The patch of target covered by this antibody is mostly helical: greasy side chains form its middle, with acidic residues around them and a few loop residues at the edge. The target is a PRD domain-containing protein from Tetragenococcus; PRDs are regulatory domains found in bacterial proteins that control sugar use. All the structures here are computed, and every effect on binding described below comes from a structure prediction model, not from a laboratory test.

Target sequence: MEITEEAKEIIENSLYQNELRKIIEYTDDQLVSNDISLSGIQWTVLINHLKEMIDRKKEGASIPEVDSAMFSEVSSDSLLIADNIVKNIGNLSEDEKYILSIHFEAAKENN

Starting antibody, heavy then light variable domain: VH: QVQLKQSGPGLVQPSQSLSITCTVSGFSLTENHVHWVRQSPGKGLEWLGVILEADTTKYNTPFTSRLSINKDNSKSQVFFKMNSLQSNDTAIYYCARSRFGFGLPIQYWGQGTLVTVSA VL: DILLTQSPVILSVSPGERVSFSCRASQSLAVVLHWYQQRTNGSPRLLIKYAALLNSGIPSRFSGSGSGTDFTLSINSVESEDIADYYCQQVLQPPMTFGAGTKLELK

The two are predicted to dock like this:
């Protein structure tokens, strides 16, 4: 996993730094297990998204409702990885998985 | 190469209907979404609706009562119809394709059709 | 509906300068925000997808950053061909919405 200076700052400035570090490690394990590789910029965007998810969990907030039909072409492995991460964080809308899965689909274009 | 060609511009009388045909090439309508977006000085870029690869449609709420999007996959054509036009419907109307496995983003756009609704 | 607010309305710059375009969303978009360029009499052209990913064929002087509610498009050295209007678009859910645009012009 390649970590930019911006990503380090996002982690260090998080209100829930220990929880964020744990979910980043879990996410990396999921990605390695599925042969998905992110660039440093892609990791920075993903880490900021994970931080926002933890903040939403803690605040009891929700994203806007997602129209799942707009994500019908997301691969089942990317959606499963996203679903696992959303469930690991906990207390989030199931719709979070659709937005999170985009990172893993975009990473497949790296190859 | 991907192209979306739209039927030509029109003058429309108030309360009449607008019909635009978008003829596509370089991709299949069974694997892609086609969006409709208009652009006007007053409201800028405004999403009107989409027809998905599986023929399901979604319309922006203000247009649901007067907008109809249909397609013919074998002819590679998408049909846009909007009823009851008024002067504030004057705009450039675009058809646009999204691809990349998600239905998003909107990567390819037609040339636009200028529609003027006479006052 | 998710409102996108772009600022400034107009950017006036000299060739070679760095410029930045701002887009703020009324709700979190995570990363589901795209940037478009539109030249006079042209159709919109996709520049940046998913906040930061450069679209194929777009010059590397363009870049995007941000997530959540605050997003930035940057051109690190403006060229005359970059004179256009620039729009952000959210694609999180229907209705997809656009910002009002920022006009880039040369001094």
């Amino acid at each position: 996993m390649e970590i930019t200076e911006e990503a380090k700052e996002i982690i260090e400035n998080s209100l829930y730094q220990n929880e964020l570090r744990k979910i980043i490690e879990y996410t990396d394990d999921q990605l390695v297990s599925n042969d998905i590789s992110l660039s440093g910029i892609q990791w920075t965007v993903l880490i900021n998204h994970l931080k926002e998810m933890i903040d939403r969990k803690k605040e009891g907030a929700s994203i806007p409702e997602v129209d799942s039909a707009m994500f019908s072409e997301v691969s089942s492995d990317s959606l499963l990885i996203a679903d696992n991460i959303v469930k690991n964080i906990g207390n989030l809308s199931e719709d979070e998985k659709y937005i999170l899965s985009i990172h893993f689909e975009a990473a497949k274009e790296n190859n | 190469q991907v192209q979306l060609k739209q039927s030509g511009p029109g003058l429309v009388q108030p309360s009449q209907s607008l019909s635009i045909t978008c003829t596509v090439s370089g991709f299949s309508l069974t694997e892609n979404h086609v969006h409709w977006v208009r652009q006007s000085p007053g409201k800028g870029l405004e999403w009107l609706g989409v027809i998905l690869e599986a023929d399901t449609t979604k319309y922006n709420t203000p247009f649901t009562s007067r907008l109809s999007i249909n397609k013919d996959n074998s002819k590679s054509q998408v049909f846009f119809k909007m009823n009851s036009l008024q002067s504030n419907d004057t705009a450039i109307y675009y058809c646009a394709r999204s691809r990349f496995g998600f239905g998003l983003p909107i990567q390819y756009w037609g040339q636009g059709t200028l529609v003027t609704v006479s006052a | 509906d998710i409102l996108l607010t772009q600022s400034p309305v107009i950017l006036s710059v000299s060739p070679g300068e760095r410029v930045s375009f701002s887009c703020r969303a009324s709700q979190s978009l995570a990363v589901v925000l795209h940037w478009y360029q539109q030249r006079t009499n042209g159709s919109p052209r996709l520049l940046i997808k998913y906040a930061a990913l450069l679209n194929s064929g777009i010059p590397s002087r363009f870049s995007g950053s941000g997530s959540g509610t605050d997003f930035t498009l940057s051109i690190n050295s403006v060229e005359s061909e970059d004179i256009a209007d620039y729009y952000c678009q959210q694609v999180l859910q229907p209705p997809m919405t656009f910002g009002a645009g920022t006009k880039l012009e040369l001094k």

Residues are numbered sequentially along each chain. H: marks the antibody's heavy chain, L: its light chain, and target residues carry no prefix. The hydrophobic part of the patch includes I41, V45, M70, F71, I99 and I102. Around it lie E52, E65, E73, E105 and E109, with polar Q42, N48, H49 and H103 between. The starting antibody had no confidently predicted pose, so its own contacts could not be read. It served as the first reference; each variant was compared with the best design so far.

### H:E53L with L:L53E

This variant made two substitutions: E to L at position 53 of the heavy chain, in CDR-H2, and L to E at position 53 of the light chain, in CDR-L2. The pair was computed to be favorable, scoring plainly above the starting antibody, and it became the reference.

No earlier contacts were available for comparison. In the new model, H:L53 lay against the target's E73, and L:E53 rested on I41. Removing a negative charge from beside acidic E73 may have eased a repulsion. The two substitutions were made together, so their shares are unknown.

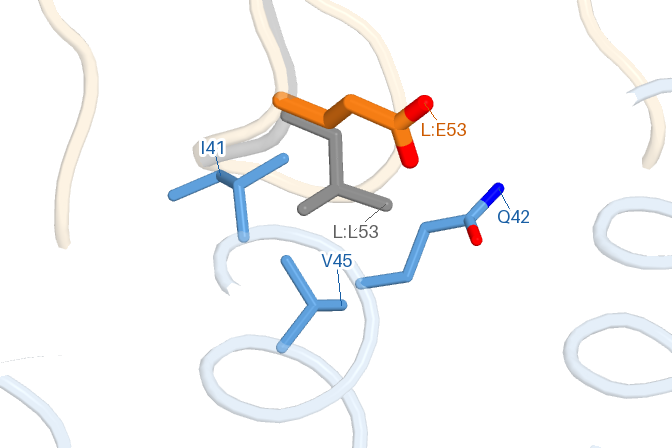
L:L53E, with the old binder laid onto the new pose: old side chain gray, new one orange, and target residues I41, Q42 and V45 blue. Dashes in these pictures mark polar contacts in a single prediction; some don't hold up in repeat predictions, and the text doesn't count them.

### L:A30V with L:V32R

Both substitutions fell in CDR-L1: A to V at position 30 and V to R at position 32. The variant was computed to be strongly unfavorable, far below the reference, which stayed in place.

In the reference, L:A30 sat against the target's H49, while L:V32 made only slight contact with I99. The variant lost its confident pose, so neither new side chain could be assigned a contact. A likely reason is that arginine brought a large charge close to a hydrophobic part of the target, though the pair leaves open how much the valine mattered.

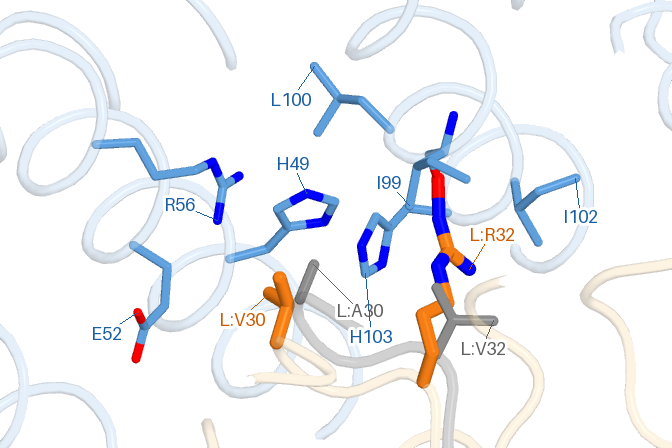
L:V32R and L:A30V near target residues H49, E52, R56, I99, L100, I102 and H103.

### H:H33N with L:A30I

Here H became N at heavy position 33, in CDR-H1, and A became I at light position 30, in CDR-L1. Predicted binding scored plainly above the reference, and both substitutions were carried forward.

H:N33 kept the hydrogen bond to the target's E73 that H:H33 had made. L:I30 held the old contact with H49 and added one with I99. Elsewhere, L:E53 gained a hydrogen bond to Q42 and contact with it, while H:L52 left M70, L:Q27 left P64 and L:S67 lost its packing against E52. The larger hydrophobic side chain at L:30 probably suited I99, but the pair does not prove that it drove the gain.

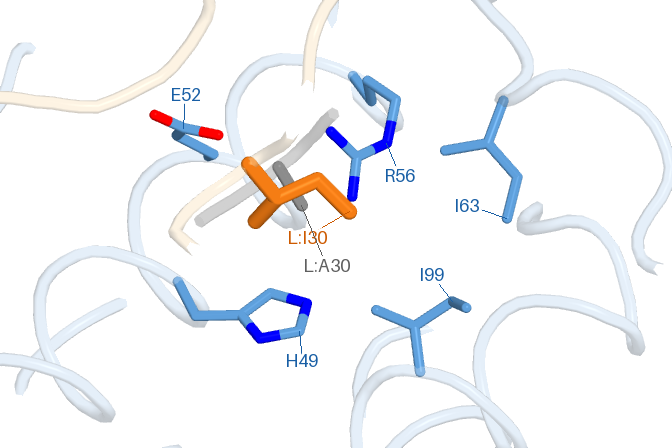
L:A30I beside target residues H49, E52, R56, I63 and I99.

### H:G101Y

A single substitution, G to Y at position 101 in CDR-H3, put a large aromatic ring where there had been no side chain. It was computed to be unfavorable, scoring below the reference, and was not kept.

The glycine had made slight contact with the target's M70 and E73; the tyrosine touched only E73, and just as lightly. L:E53 also lost its contact with I41. The added bulk therefore brought no new contact, and it may have been hard to accommodate in this part of the interface.

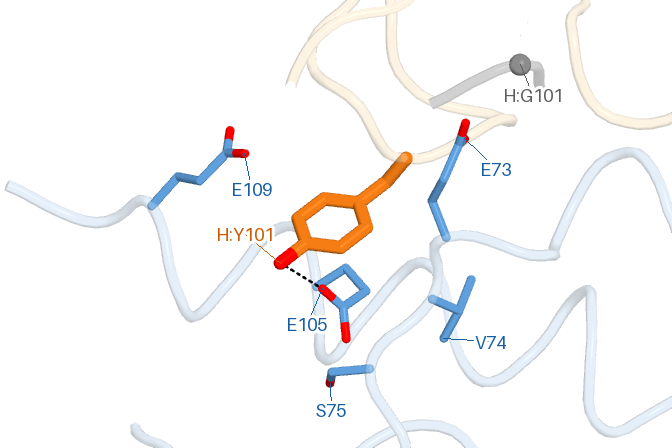
H:G101Y, with the old binder laid onto the new pose, near target residues E73, V74, S75, E105 and E109.

### H:S98V

At position 98, also in CDR-H3, S was replaced by V. The variant scored below the reference in the prediction, a plain loss, and the reference did not change.

Neither the serine nor the valine had a steady contact with the target. The contacts therefore do not explain the result.

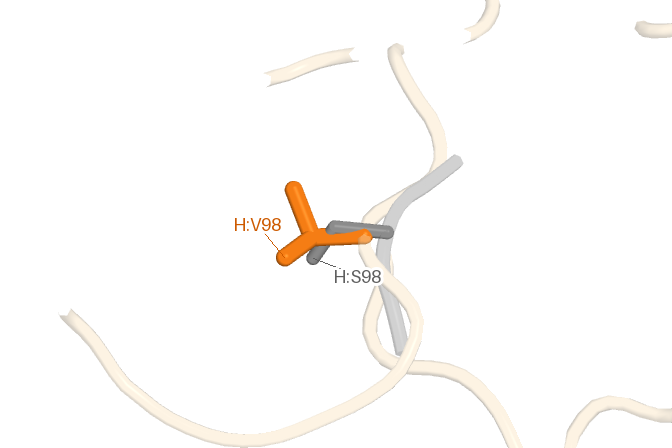
H:S98V, where no target residue lies close enough to be drawn.

### H:K58N

This substitution changed K to N at position 58 in CDR-H2, trading a long, positively charged side chain for a short, neutral one. It was computed to be strongly unfavorable, and the reference again stood.

H:K58 had formed a salt bridge with the target's D67 and lain along M70. With asparagine the model gave no confident pose, so no replacement contacts could be read. Asparagine has neither the charge to pair with D67 nor lysine's length, which may account for the loss.

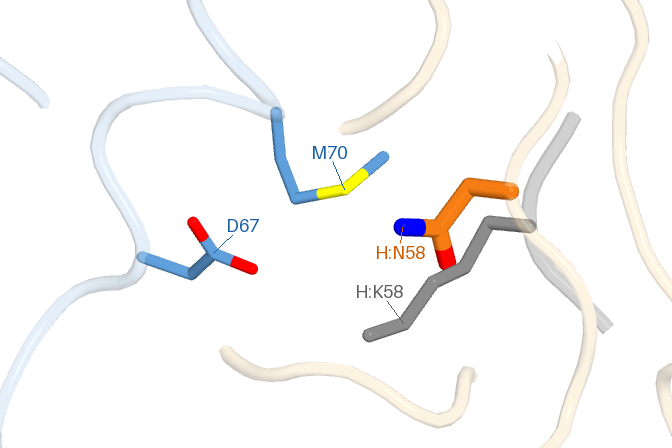
H:K58N near target residues D67 and M70.

### H:R99M with L:E53D

Two substitutions were combined: R to M at heavy position 99, in CDR-H3, and E to D at light position 53, in CDR-L2. Predicted binding came out level with the reference, so neither was carried forward.

H:R99 had both packed against the target's E109 and formed a salt bridge with it; H:M99 kept only the packing. L:D53 preserved the hydrogen bond and contact with Q42 but lost I41, as might be expected of a shorter acid. H:F100 moved off E73 and V74, and L:S67 lost a hydrogen bond to E52. In return, H:N33 gained packing and a backbone hydrogen bond at E73, and H:V50 reached M70. These gains may have offset the losses.

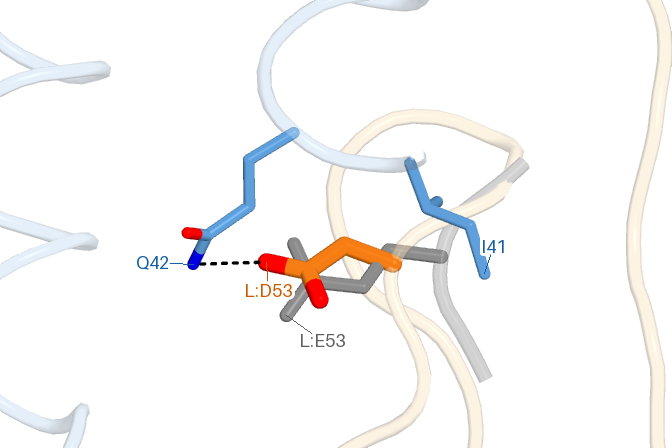
L:E53D beside target residues I41 and Q42.

### H:F102L with L:I30N

F became L at heavy position 102, in CDR-H3, while I became N at light position 30, in CDR-L1. The variant was computed to be far below the reference and was set aside.

H:F102 had rested on the target's M70; H:L102 did the same and also met F71. At L:30 the isoleucine had covered H49 and I99, whereas the asparagine kept H49, lost I99 and formed a hydrogen bond to R56. Putting a polar group in place of a hydrophobic one beside I99 is a plausible cause, but the change at H:102 cannot be excluded.

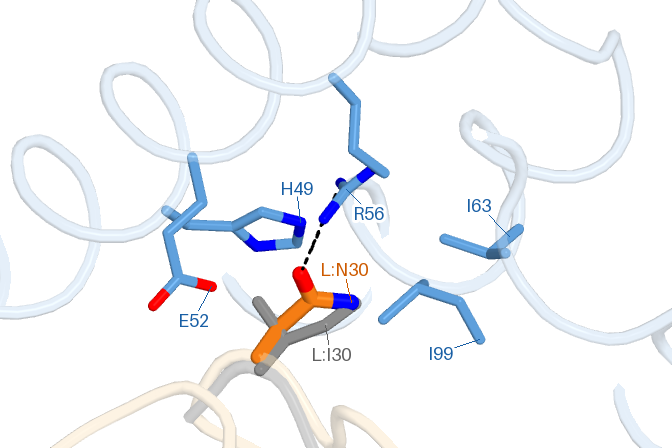
L:I30N among target residues H49, E52, R56, I63 and I99.

### L:V31F

One substitution in CDR-L1 turned V into F at position 31. It was computed to be highly favorable, far above the reference, and it became the new reference.

L:V31 had touched only the target's V45. L:F31 kept that contact and added H49, I99, I102 and H103. Around it, H:G101 gained a backbone hydrogen bond to E73, L:Q27 packed against P64 and L:A52 met I41, while H:K58 lost its salt bridge with D67. The large aromatic ring probably filled this hydrophobic region better than valine could. Because the substitution was made alone, the predicted gain belongs to it.

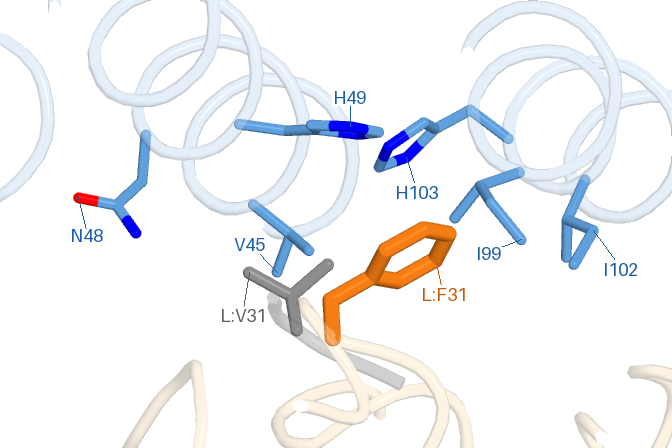
L:V31F beside target residues V45, N48, H49, I99, I102 and H103.

### H:F102L with L:Y50W

The F to L substitution at heavy position 102 returned, this time with Y to W at light position 50, in CDR-L2. The combination was computed to be unfavorable, scoring plainly below the reference, which was retained.

Both new side chains kept their predecessors' partners: H:L102 stayed on the target's M70, and L:W50 on I102 and A106. The differences lay elsewhere, where L:Q27 lost P64 and L:A52 lost I41. Those lost edge contacts may have contributed, but the direct contacts do not show which substitution was responsible.

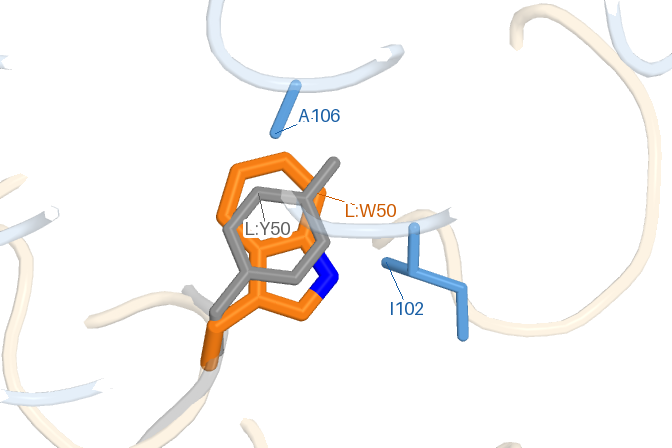
L:Y50W against target residues I102 and A106.

### L:V32L with L:P94L

V was changed to L at position 32 in CDR-L1, and P to L at position 94 in CDR-L3. The variant was predicted to be neither better nor worse than the reference, and was not adopted.

L:V32 had touched the target's I102; L:L32 touched I99 as well. L:L94 stayed on M70, as L:P94 had. L:K49 gained a salt bridge with E109, but H:R99 lost its own with the same residue, H:K58 left M70 and L:Q27 left P64. Gains and losses seem to have roughly balanced.

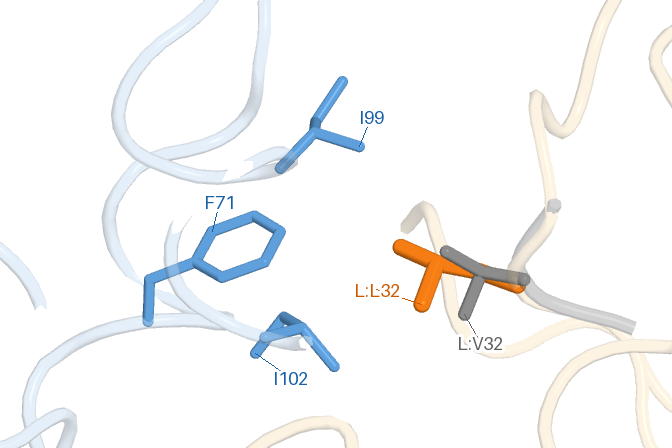
L:V32L beside target residues F71, I99 and I102.

### H:R99N with L:F31D

This pair placed N instead of R at heavy position 99 and D instead of F at light position 31. It was computed to be strongly unfavorable, and the reference held.

H:N99 still packed against the target's E109, with a hydrogen bond in place of the salt bridge. L:D31 kept only V45 of the five residues touched by L:F31. H:N33 gained packing and a backbone hydrogen bond at E73, and H:V50 gained M70; but H:L53 lost its backbone hydrogen bond to E73, H:F100 lost its packing there, and L:Q27 left P64. A small, charged group in a largely hydrophobic region is the likelier problem, although H:R99N came with it.

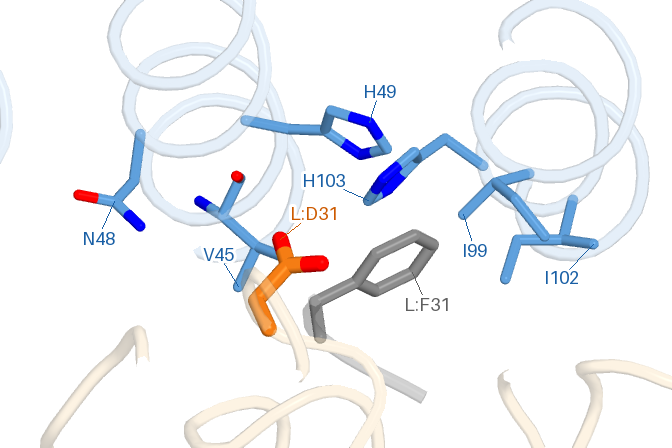
L:F31D near target residues V45, N48, H49, I99, I102 and H103.

### H:K58R

K was replaced by R at position 58 in CDR-H2, leaving a long, positively charged side chain in place. Predicted binding was essentially unchanged, and the reference was kept.

H:K58 had been lying on the target's M70. H:R58 did so too, and added a salt bridge with D67. The similar size and charge of the two residues fit the level result; the extra salt bridge brought no predicted gain.

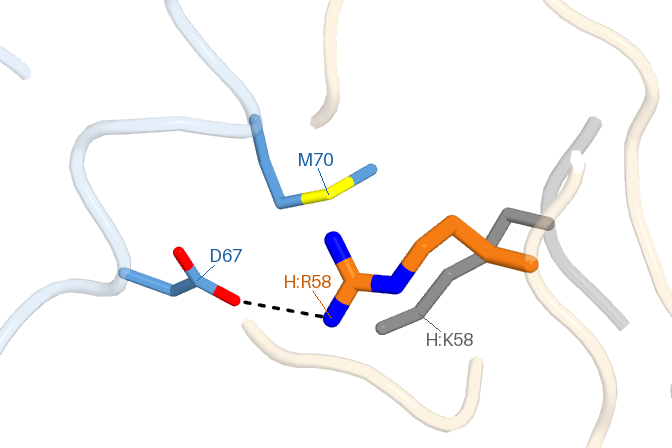
H:K58R beside target residues D67 and M70.

### H:F100M with L:F31Y

In this variant F became M at heavy position 100, in CDR-H3, and F became Y at light position 31. It was computed to be on a par with the reference, so nothing was carried forward.

H:F100 had packed against the target's E73; H:M100 shifted to V74 and E105. L:Y31 kept all five contacts of L:F31 and added hydrogen bonds to H103 and to the backbones of I99 and H103. L:S67 lost a hydrogen bond to N48. Keeping the aromatic ring at L:31 probably helped to hold the prediction level, while the new hydrogen bonds brought no net gain in this pair.

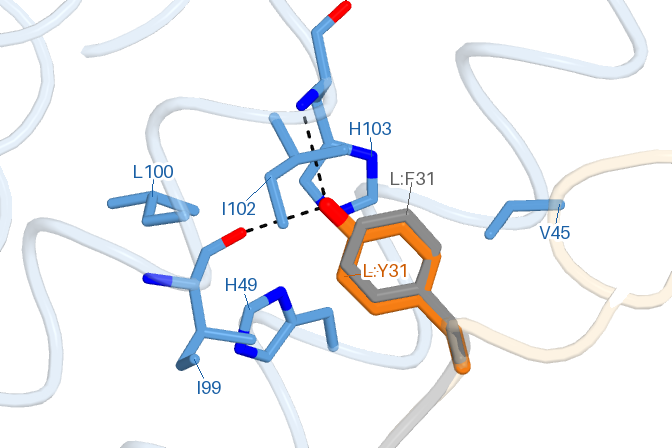
L:F31Y among target residues V45, H49, I99, L100, I102 and H103.

### H:F100N with L:F31T

The same two positions changed again, to N at heavy position 100 and T at light position 31. The variant was computed to be far below the reference, which was not replaced.

H:N100 made only faint contact with the target's E73 and E105. L:T31 kept V45 but lost H49, I99, I102 and H103. L:I30 also left I99, L:Q27 left P64 and L:A52 left I41, while H:K58 regained its salt bridge with D67. Two aromatic rings had given way to small polar side chains, which probably left the hydrophobic surface poorly covered; the pair does not separate their effects.

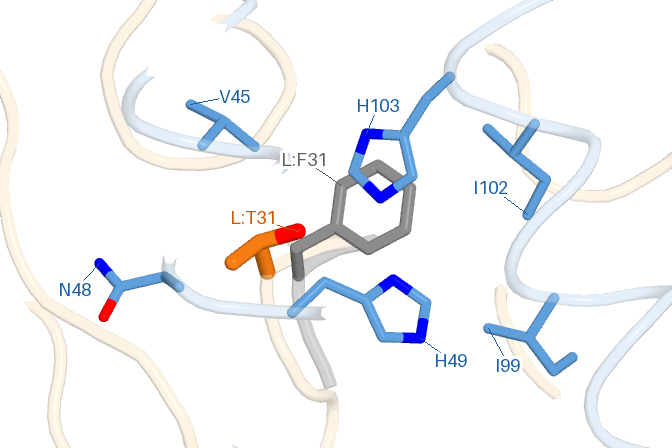
L:F31T beside target residues V45, N48, H49, I99, I102 and H103.

### The best design and what this target wants

The best design was the reference set by L:V31F. It carried H:H33N, H:E53L, L:A30I, L:V31F and L:L53E, and was predicted to be far better than the starting antibody, with a confident interface.

Final antibody, heavy then light variable domain: VH: QVQLKQSGPGLVQPSQSLSITCTVSGFSLTENNVHWVRQSPGKGLEWLGVILLADTTKYNTPFTSRLSINKDNSKSQVFFKMNSLQSNDTAIYYCARSRFGFGLPIQYWGQGTLVTVSA VL: DILLTQSPVILSVSPGERVSFSCRASQSLIFVLHWYQQRTNGSPRLLIKYAAELNSGIPSRFSGSGSGTDFTLSINSVESEDIADYYCQQVLQPPMTFGAGTKLELK

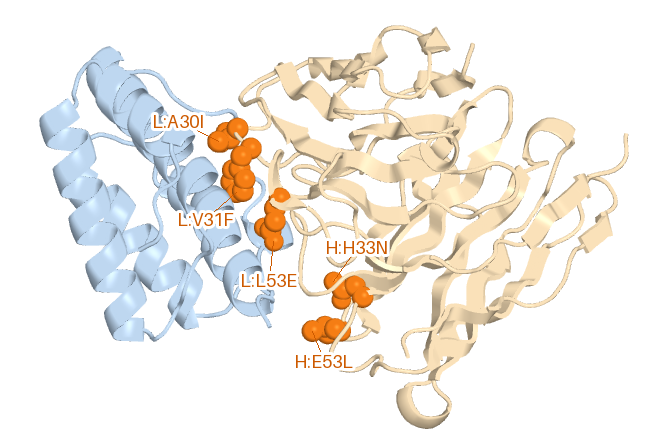
The whole final complex, target pale blue and binder pale orange, with the side chains that differ from the start shown as orange spheres.

The predictions favored, above all, a large aromatic side chain at L:31, over the target's V45, H49, I99, I102 and H103. Phenylalanine clearly outscored valine there, and tyrosine appeared in a variant that held level. Aspartate and threonine each appeared in much weaker variants, though always with a second substitution.

Beside it, L:30 seemed to want a hydrophobic side chain such as isoleucine, facing H49 and I99; asparagine there accompanied a large loss. At L:32, valine or leucine looked acceptable and arginine looked risky, again from paired changes. L:Y50 covered I102 and A106, and tryptophan offered no visible advantage.

At the acidic E73, the best design used H:N33 for a hydrogen bond and uncharged H:L53 for packing and a backbone hydrogen bond. H:G101 was best left small. At L:53, an acid suited Q42, with glutamate also reaching I41.

H:58 favored a long, positively charged side chain: arginine matched lysine, while asparagine was far worse. Its salt bridge with D67 looked dispensable, since the best design lacked it. H:R99 paired with E109, but its importance remained unsettled, because methionine and asparagine were tried only alongside other changes. H:100 tolerated methionine in one pair, and H:102 leucine was never tested alone.

What the predictions advised against was polar or charged side chains in the hydrophobic center, added bulk at H:101, and changing H:S98 to valine, for which the contacts gave no reason.